# A nanobody interface on RecX

The target was the regulatory protein RecX from a candidate division Zixibacteria bacterium, and the sequence used may be a single domain of it. RecX proteins are known as regulators of the recombinase RecA. The site was a mostly helical surface with adjoining loops, carrying aromatic, polar and charged side chains.

Target sequence: MPVITALKRVKYHKDRFNLFVGKKFLCTVPDYLVEKLQLKEGVDVPPKIVEEIELESNYFRASETAYRLLTMRPHSQLELRMKMQKRGFPNEVINPVIKKCMENGYLDDREFAEAYVKSRLLSKPRGSRMLMSELRNKGVDREIAGEVISEAMRETSEEELAFNLLQKNRNRLLKQKSVDLKLKIRNFLGYRGFGYDAIRRATDDFLKTIDNEEYNFDEEL

Starting nanobody (VHH): QVQLQESGGGLVQAGGSLRLSCTTSGLTSSSGAYSWFRQAPGEEREFVGAIRWYNGRTDYADSVKGRFTISRDNAKNTFYLQMNSLKTEDTAVYYCAALRNGLIPYAKYYAYWGQGTQVTVSS

Predicted complex (target, then binder):
Amino acid sequence: MPVITALKRVKYHKDRFNLFVGKKFLCTVPDYLVEKLQLKEGVDVPPKIVEEIELESNYFRASETAYRLLTMRPHSQLELRMKMQKRGFPNEVINPVIKKCMENGYLDDREFAEAYVKSRLLSKPRGSRMLMSELRNKGVDREIAGEVISEAMRETSEEELAFNLLQKNRNRLLKQKSVDLKLKIRNFLGYRGFGYDAIRRATDDFLKTIDNEEYNFDEEL
Amino acid sequence: QVQLQESGGGLVQAGGSLRLSCTTSGLTSSSGAYSWFRQAPGEEREFVGAIRWYNGRTDYADSVKGRFTISRDNAKNTFYLQMNSLKTEDTAVYYCAALRNGLIPYAKYYAYWGQGTQVTVSS
């Protein structure tokens, strides 16, 4: 008959205990489980109760892991699931944790997408096609991703973002004269996921800045 | 950097109403939440309710549902706790708190706290 041999409050965590059964560490248990099952040293714990304790302990650990991750930054549902799987939690524990986080509003793919796009456009700008691909890879629904990208580009259009990126890289783009400049710009912006219309209009505007600079120096009418 | 300041506490008779205010500064995340907690003498901090900035979603503890309402005024960087039908059990120090991201109703995840304001409900 398995017997609780120790119940030691965890240092620095007043809400939990390390539980020992048969002089062997079993798991960490929250205070509410200790009270619910009246766990204490010397109590017999049948195998069925040991299984219940292990499942509840695993669910407690998984919930804490999810909450810790979510308070650090937004996650998509898929990203959170993958991180929890990587930490060794089984799906039977992950699934109800994810479901509870969604139902309570702790986990929201739209909020994740908004934060993701905002961060990308500030630190490493890219076009709408690449943003869509990245959000889809994170498991965000296509319609939600499209809405978020469109809203993010209301202040600064995709075309303006492309133009600004060309200006920032002006010296690099103009460095070698042996390459077709229009093709070089198209490849540069295309690699970064800008749409066709944004590329075309940004290229035209960028080329005008080159021509105007030449005319300004020669223009003494 | 982040600062929270409660106001509006005081003494009120049972059945009465009171509105608490929390003025915020230095918090810029649109994905975060503002929460109210309370602590009676000798007890741990208890979640009262929260409002999420993104969509205005509110959550409340069962003990206050239907009596308390959280609202916000973006122009004043202030959020409120309207407390109606007050009971003597509502007597506590009320704290506002903030999460930079998410809405989690457990005090141990909050890094930003106000100093607290006393609410006393007399019978």
């Amino acid at each position: 008959m398995p017997v609780i041999t120790a119940l030691k409050r965890v240092k620095y965590h007043k809400d939990r205990f390390n539980l020992f059964v048969g002089k062997k560490f079993l798991c960490t248990v929250p205070d509410y489980l200790v009270e619910k099952l009246q766990l204490k040293e010397g109590v017999d714990v049948p195998p069925k109760i040991v299984e219940e304790i292990e499942l509840e302990s695993n669910y407690f650990r998984a919930s804490e892991t999810a909450y810790r991750l979510l308070t650090m930054r937004p996650h998509s549902q898929l990203e959170l699931r993958m991180k929890m799987q990587k930490r060794g939690f089984p799906n039977e524990v992950i699934n109800p944790v994810i479901k509870k986080c969604m139902e309570n509003g702790y986990l929201d793919d739209r909020e994740f997408a908004e934060a993701y796009v905002k961060s990308r456009l500030l630190s490493k700008p890219r076009g709408s096609r690449m943003l869509m691909s990245e959000l889809r890879n994170k498991g965000v629904d296509r319609e939600i991703a499209g809405e978020v990208i469109s809203e993010a580009m209301r202040e600064t259009s995709e075309e303006e973002l492309a133009f600004n990126l060309l200006q920032k890289n002006r010296n690099r783009l103009l460095k070698q004269k042996s390459v077709d400049l229009k093709l070089k710009i198209r490849n540069f912006l295309g690699y970064r996921g800008f749409g066709y219309d944004a590329i075309r209009r940004a290229t035209d505007d960028f080329l005008k800045t080159i021509d105007n600079e030449e005319y300004n120096f020669d223009e003494e009418l | 950097q982040v600062q929270l300041q409660e106001s509006g506490g005081g003494l009120v008779q049972a059945g009465g109403s009171l509105r608490l205010s929390c003025t915020t500064s230095g918090l810029t995340s649109s994905s975060g939440a503002y929460s109210w907690f309370r602590q009676a003498p000798g007890e741990e901090r208890e979640f009262v309710g929260a409002i999420r900035w993104y969509n205005g979603r509110t959550d409340y503890a069962d003990s206050v549902k239907g009596r308390f309402t959280i609202s916000r005024d973006n122009a004043k960087n202030t959020f409120y706790l309207q407390m109606n039908s007050l009971k003597t059990e509502d007597t506590a120090v009320y704290y506002c708190a903030a999460l930079r991201n998410g809405l989690i109703p457990y005090a141990k995840y909050y890094a930003y706290w106000g100093q607290g304001t006393q609410v006393t409900v007399s019978s």

Residues are numbered sequentially along each chain, without an antibody numbering scheme. Every structure and every verdict on binding here came from computation, and none from experiment. A script made each mutation in the incumbent, the best design up to that point, and the result was compared with that incumbent.

## CDR3 and the surface from target L70 to Y106

N101I made the nanobody far less likely to bind, by the model. In the starting design, this CDR3 asparagine hydrogen-bonded to the backbone of target L70 and R73 and lay against R73 and P74. The mutant could not be placed reliably on the target. Isoleucine has no side-chain amide, so it probably left those backbone groups without a polar partner.

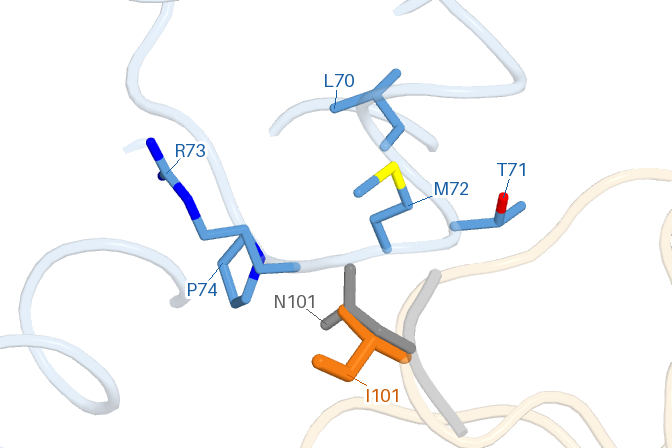
N101I overlaid on the incumbent's pose near target L70, T71, M72, R73 and P74, with the old side chain in gray, the new one in orange and target residues in blue. Dashes in these pictures mark polar contacts in a single prediction; the text goes by what most predictions agree on, which may be fewer bonds.

P105I also brought a steep fall in the predicted likelihood of binding. The binder's proline had rested on target Y106, whereas the isoleucine design had no dependable binding geometry. Both residues are nonpolar, which suggested that the loop relied on proline's compact ring or its restraint of the backbone.

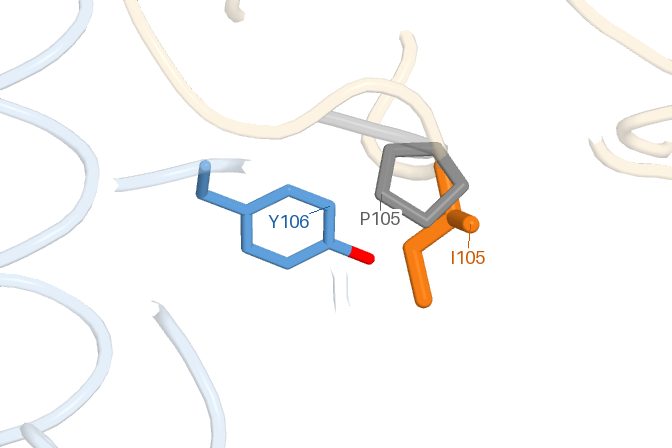
P105I overlaid on the incumbent's pose beside target Y106.

With L103I, the model judged binding less likely. Leucine and isoleucine at this CDR3 position each only grazed target Y106, so the contacts did not explain the decline.

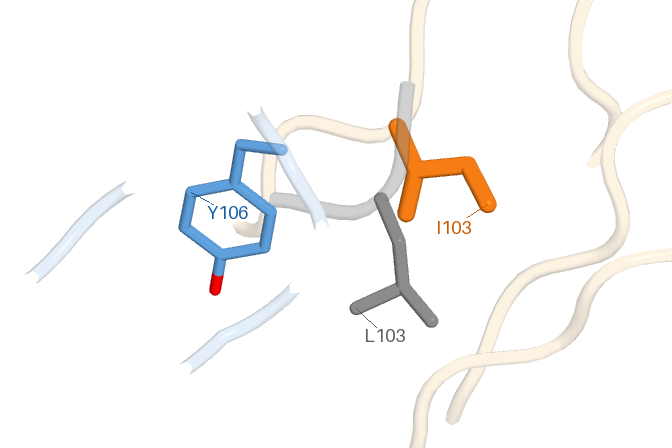
L103I beside target Y106.

## The CDR2 arginines

The R52N design was much less likely to bind in the model. Binder R52 had hydrogen-bonded to the backbone of target G105, and it both leaned on target E111 and formed a salt bridge with it. No convincing complex emerged with asparagine. A short, neutral side chain presumably could not span both partners, and it had no charge to offer the glutamate.

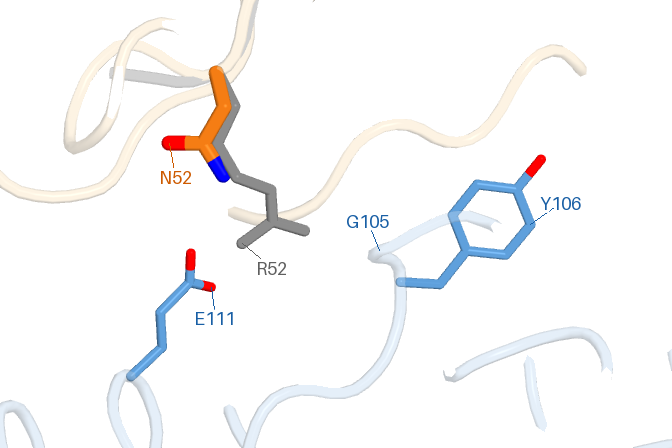
R52N overlaid on the incumbent's pose near target G105, Y106 and E111.

R57N lowered the predicted chance of binding too, though by less. Binder R57 had made only glancing contact with target G105, yet the mutant's placement was uncertain. That contact hardly accounted for the result, although losing a positive charge near an acidic part of the target may have contributed.

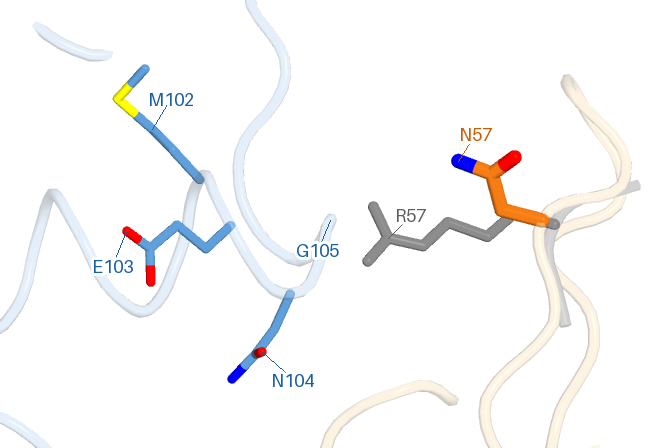
R57N overlaid on the incumbent's pose near target M102, E103, N104 and G105.

## CDR3 and the target tyrosines

Y109S left the design far less likely to bind, according to the model. The binder's tyrosine had covered target Y67 and T71, and with serine the model found no trustworthy arrangement of the two chains. Serine kept a hydroxyl but lacked the ring, so the broad aromatic surface was probably what this patch required.

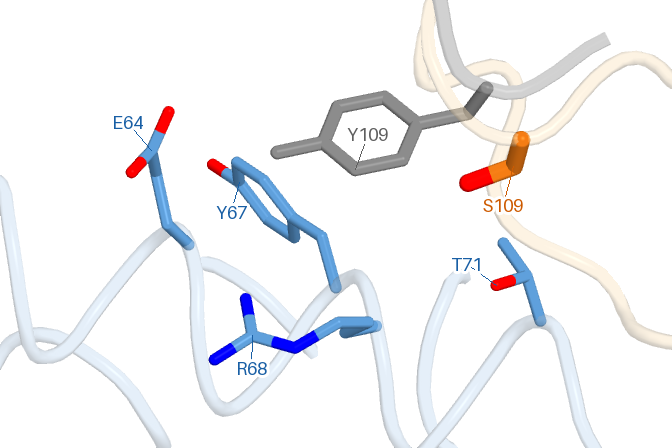
Y109S overlaid on the incumbent's pose near target E64, Y67, R68 and T71.

L103Y made binding more likely, by the model, and this design became the incumbent. Where leucine had only brushed target Y106, tyrosine packed against it, and binder N55 in CDR2 gained a hydrogen bond to target E111. The larger ring plausibly closed a gap that neither leucine nor isoleucine had filled.

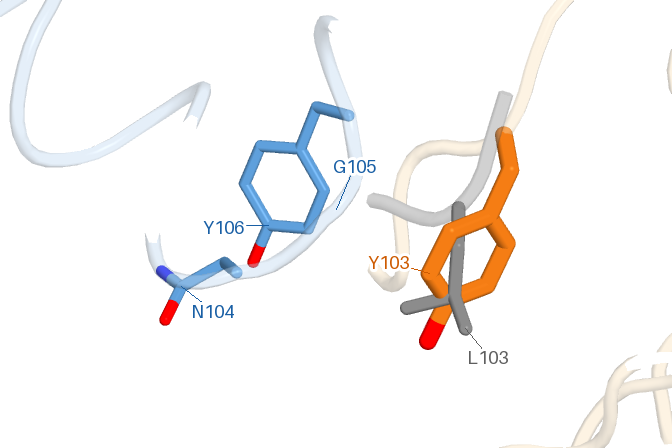
L103Y near target N104, G105 and Y106.

Y106F, in the binder's CDR3, left the modelled likelihood of binding about the same, and the incumbent was retained. Phenylalanine sat against target Y67 just as tyrosine had. The ring therefore appeared to supply the useful contact, with little contribution from the hydroxyl.

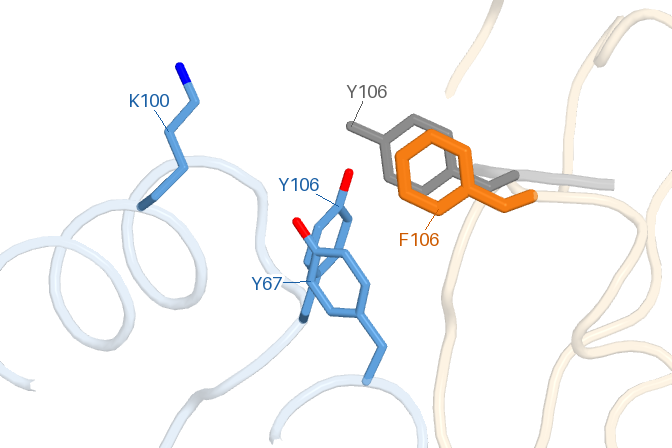
Binder Y106F near target Y67, K100 and Y106.

## CDR2 and the target glutamates

The model rated Y54L more likely to bind, and the mutation was carried forward alongside L103Y. Binder Y54 had lain against target E111 and E114 and hydrogen-bonded to E114. Leucine kept both packing contacts but gave up the hydrogen bond, so the contacts alone did not explain the gain. A smaller nonpolar side chain may have fitted more comfortably against the methylene groups of the glutamates.

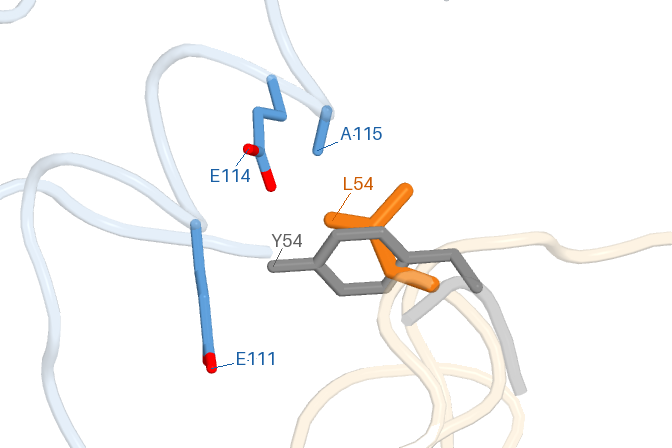
Y54L near target E111, E114 and A115.

## CDR3 over target Y67, T71 and Y106

P105V sharply reduced the predicted likelihood of binding. Proline's contact with target Y106 gave way to a complex that the model could not resolve with confidence. Valine is close to proline in size, so the excess bulk of isoleucine now seemed a weaker explanation than loss of the ring.

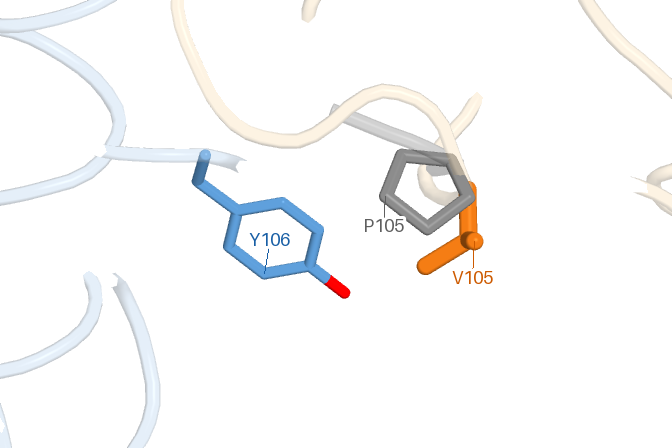
P105V overlaid on the incumbent's pose beside target Y106.

I104L raised the modelled chance of binding and joined L103Y and Y54L in the incumbent. Leucine touched the same target residues as isoleucine: Y67, T71 and Y106. The new contacts arose elsewhere, as binder S31 met target P74, binder N55 hydrogen-bonded to target E114, and binder N101 hydrogen-bonded to the backbone of target T71. Moving the side-chain branch one carbon away from the backbone may have let the whole nanobody settle more closely.

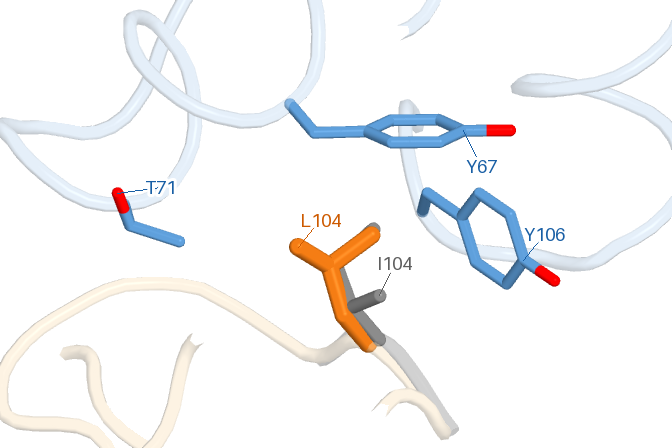
I104L among target Y67, T71 and Y106.

L104F was far less likely to bind than that incumbent, by the model. Phenylalanine kept leucine's three partners and also reached target L70, while binder Y109 picked up contact with target T71. The added contacts gave no hint of the loss. One inference was that the rigid ring was too large for a space that suited leucine.

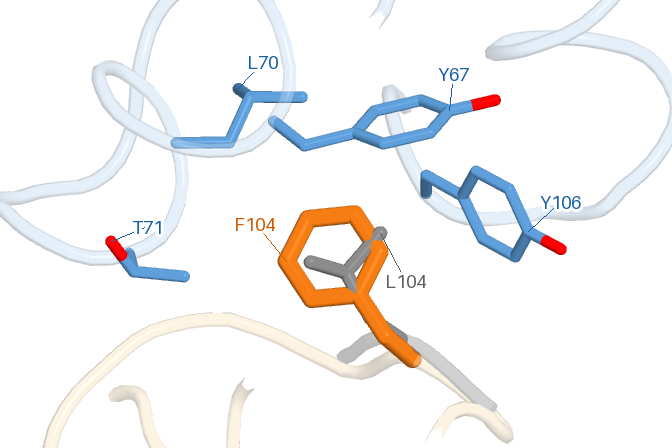
L104F among target Y67, L70, T71 and Y106.

For P105N, the predicted chance of binding again dropped steeply. Proline had packed against target Y106, and the asparagine design had no reliable position on RecX. A polar replacement thus fared like the two nonpolar ones, consistent with proline holding CDR3 in the shape needed to present its neighbors.

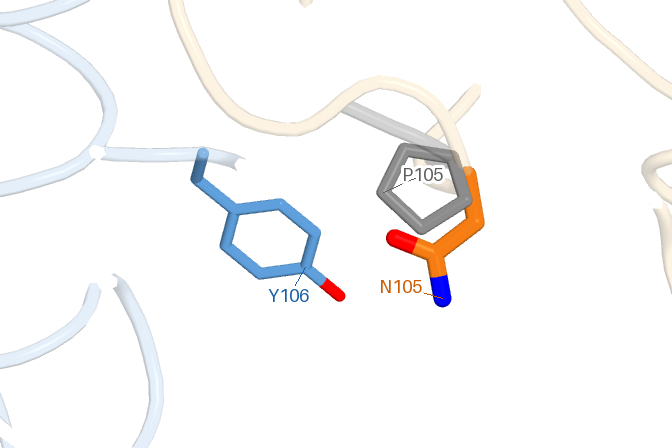
P105N overlaid on the incumbent's pose beside target Y106.

The model found L99G much less likely to bind. Binder L99 had rested against target T71, and the glycine design yielded no credible complex. Removing the side chain took away that nonpolar contact and probably also loosened the start of CDR3.

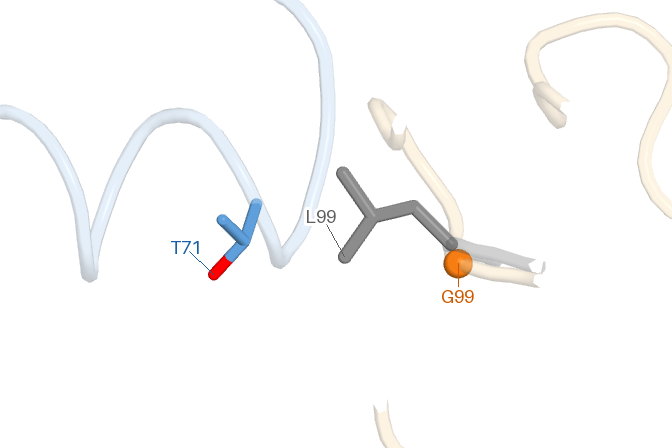
L99G beside target T71.

## The CDR1 edge and CDR3 position 104

S30A made binding neither more nor less likely to any clear degree in the model, and it was not adopted. Serine and alanine at this CDR1 position both skimmed target K118. The hydrogen bond between binder N55 and target E114 disappeared, suggesting that neither this bond nor the serine hydroxyl was essential.

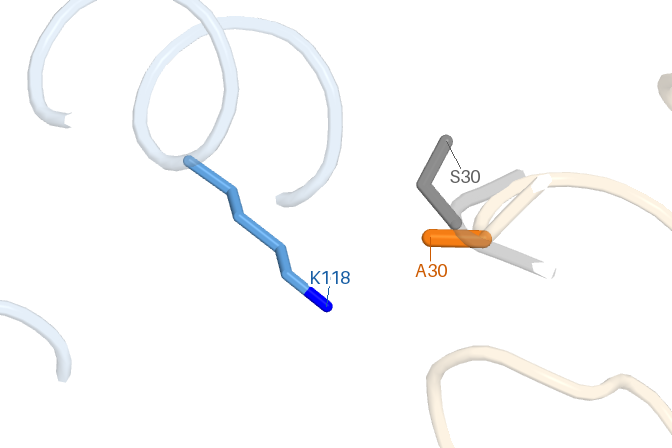
S30A beside target K118.

L104D made the design much less likely to bind, as modelled. Leucine had nestled among target Y67, T71 and Y106, whereas the aspartate design could not be positioned with any certainty. Burying a carboxylate there would probably cost its hydration without providing a compensating positive charge.

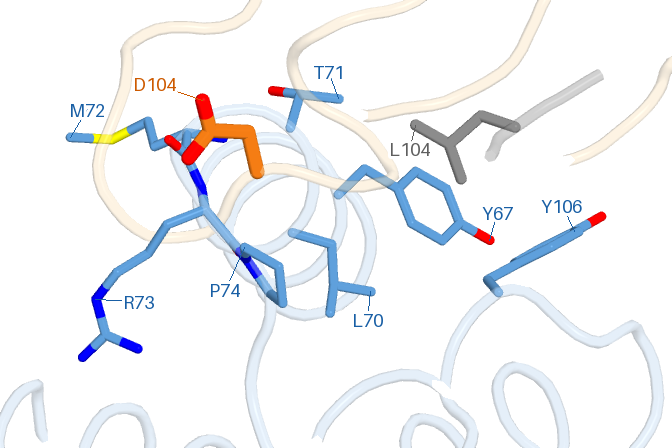
L104D overlaid on the incumbent's pose near target Y67, L70, T71, M72, R73, P74 and Y106.

## The whole interface

The best design overall was Y54L+L103Y+I104L. By the model it was far more likely to bind than the starting nanobody, and its interface was predicted with confidence.

Final sequence: QVQLQESGGGLVQAGGSLRLSCTTSGLTSSSGAYSWFRQAPGEEREFVGAIRWLNGRTDYADSVKGRFTISRDNAKNTFYLQMNSLKTEDTAVYYCAALRNGYLPYAKYYAYWGQGTQVTVSS

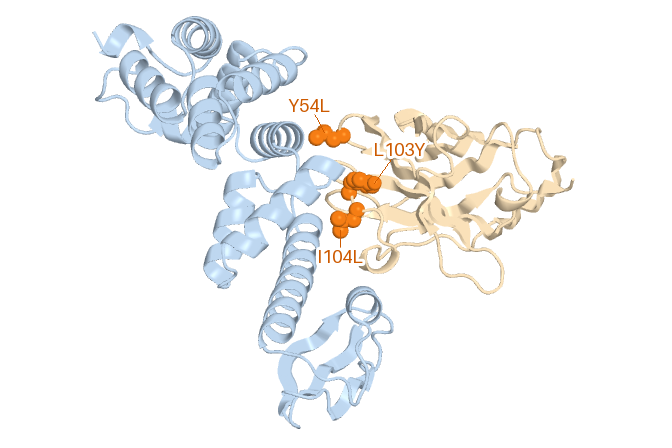
The final complex, with the target in pale blue, the binder in pale orange and the side chains that differ from the start as orange spheres.

The predictions favored a nonpolar CDR3 core over target Y67, T71 and Y106. Binder position 104 met all three and did best with leucine, ahead of isoleucine. Around it, the model preferred leucine at 99, tyrosine at 103, proline at 105 and tyrosine at 109, while either tyrosine or phenylalanine served at binder position 106. Asparagine at 101 supplied the polar complement, hydrogen-bonding to the backbone of target T71 and M72 in the final complex.

In CDR2, the predictions favored positive and polar groups facing the target's acidic residues. Binder R52 linked the backbone of target G105 with E111, and binder R57 formed salt bridges with target D108 and E111 in the final design. Leucine was preferred to tyrosine at 54, where it lay against target E114 and A115. Binder N55 hydrogen-bonded to target E111 and E114, and binder K108 in CDR3 paired with target E64 while lying near the like charge of target R16, but neither position was varied.

The changes to avoid, by the model, were phenylalanine or aspartate at binder position 104, isoleucine at 101 or 103, any tested replacement of P105, removal of bulk at 99 or 109, and asparagine in place of either CDR2 arginine.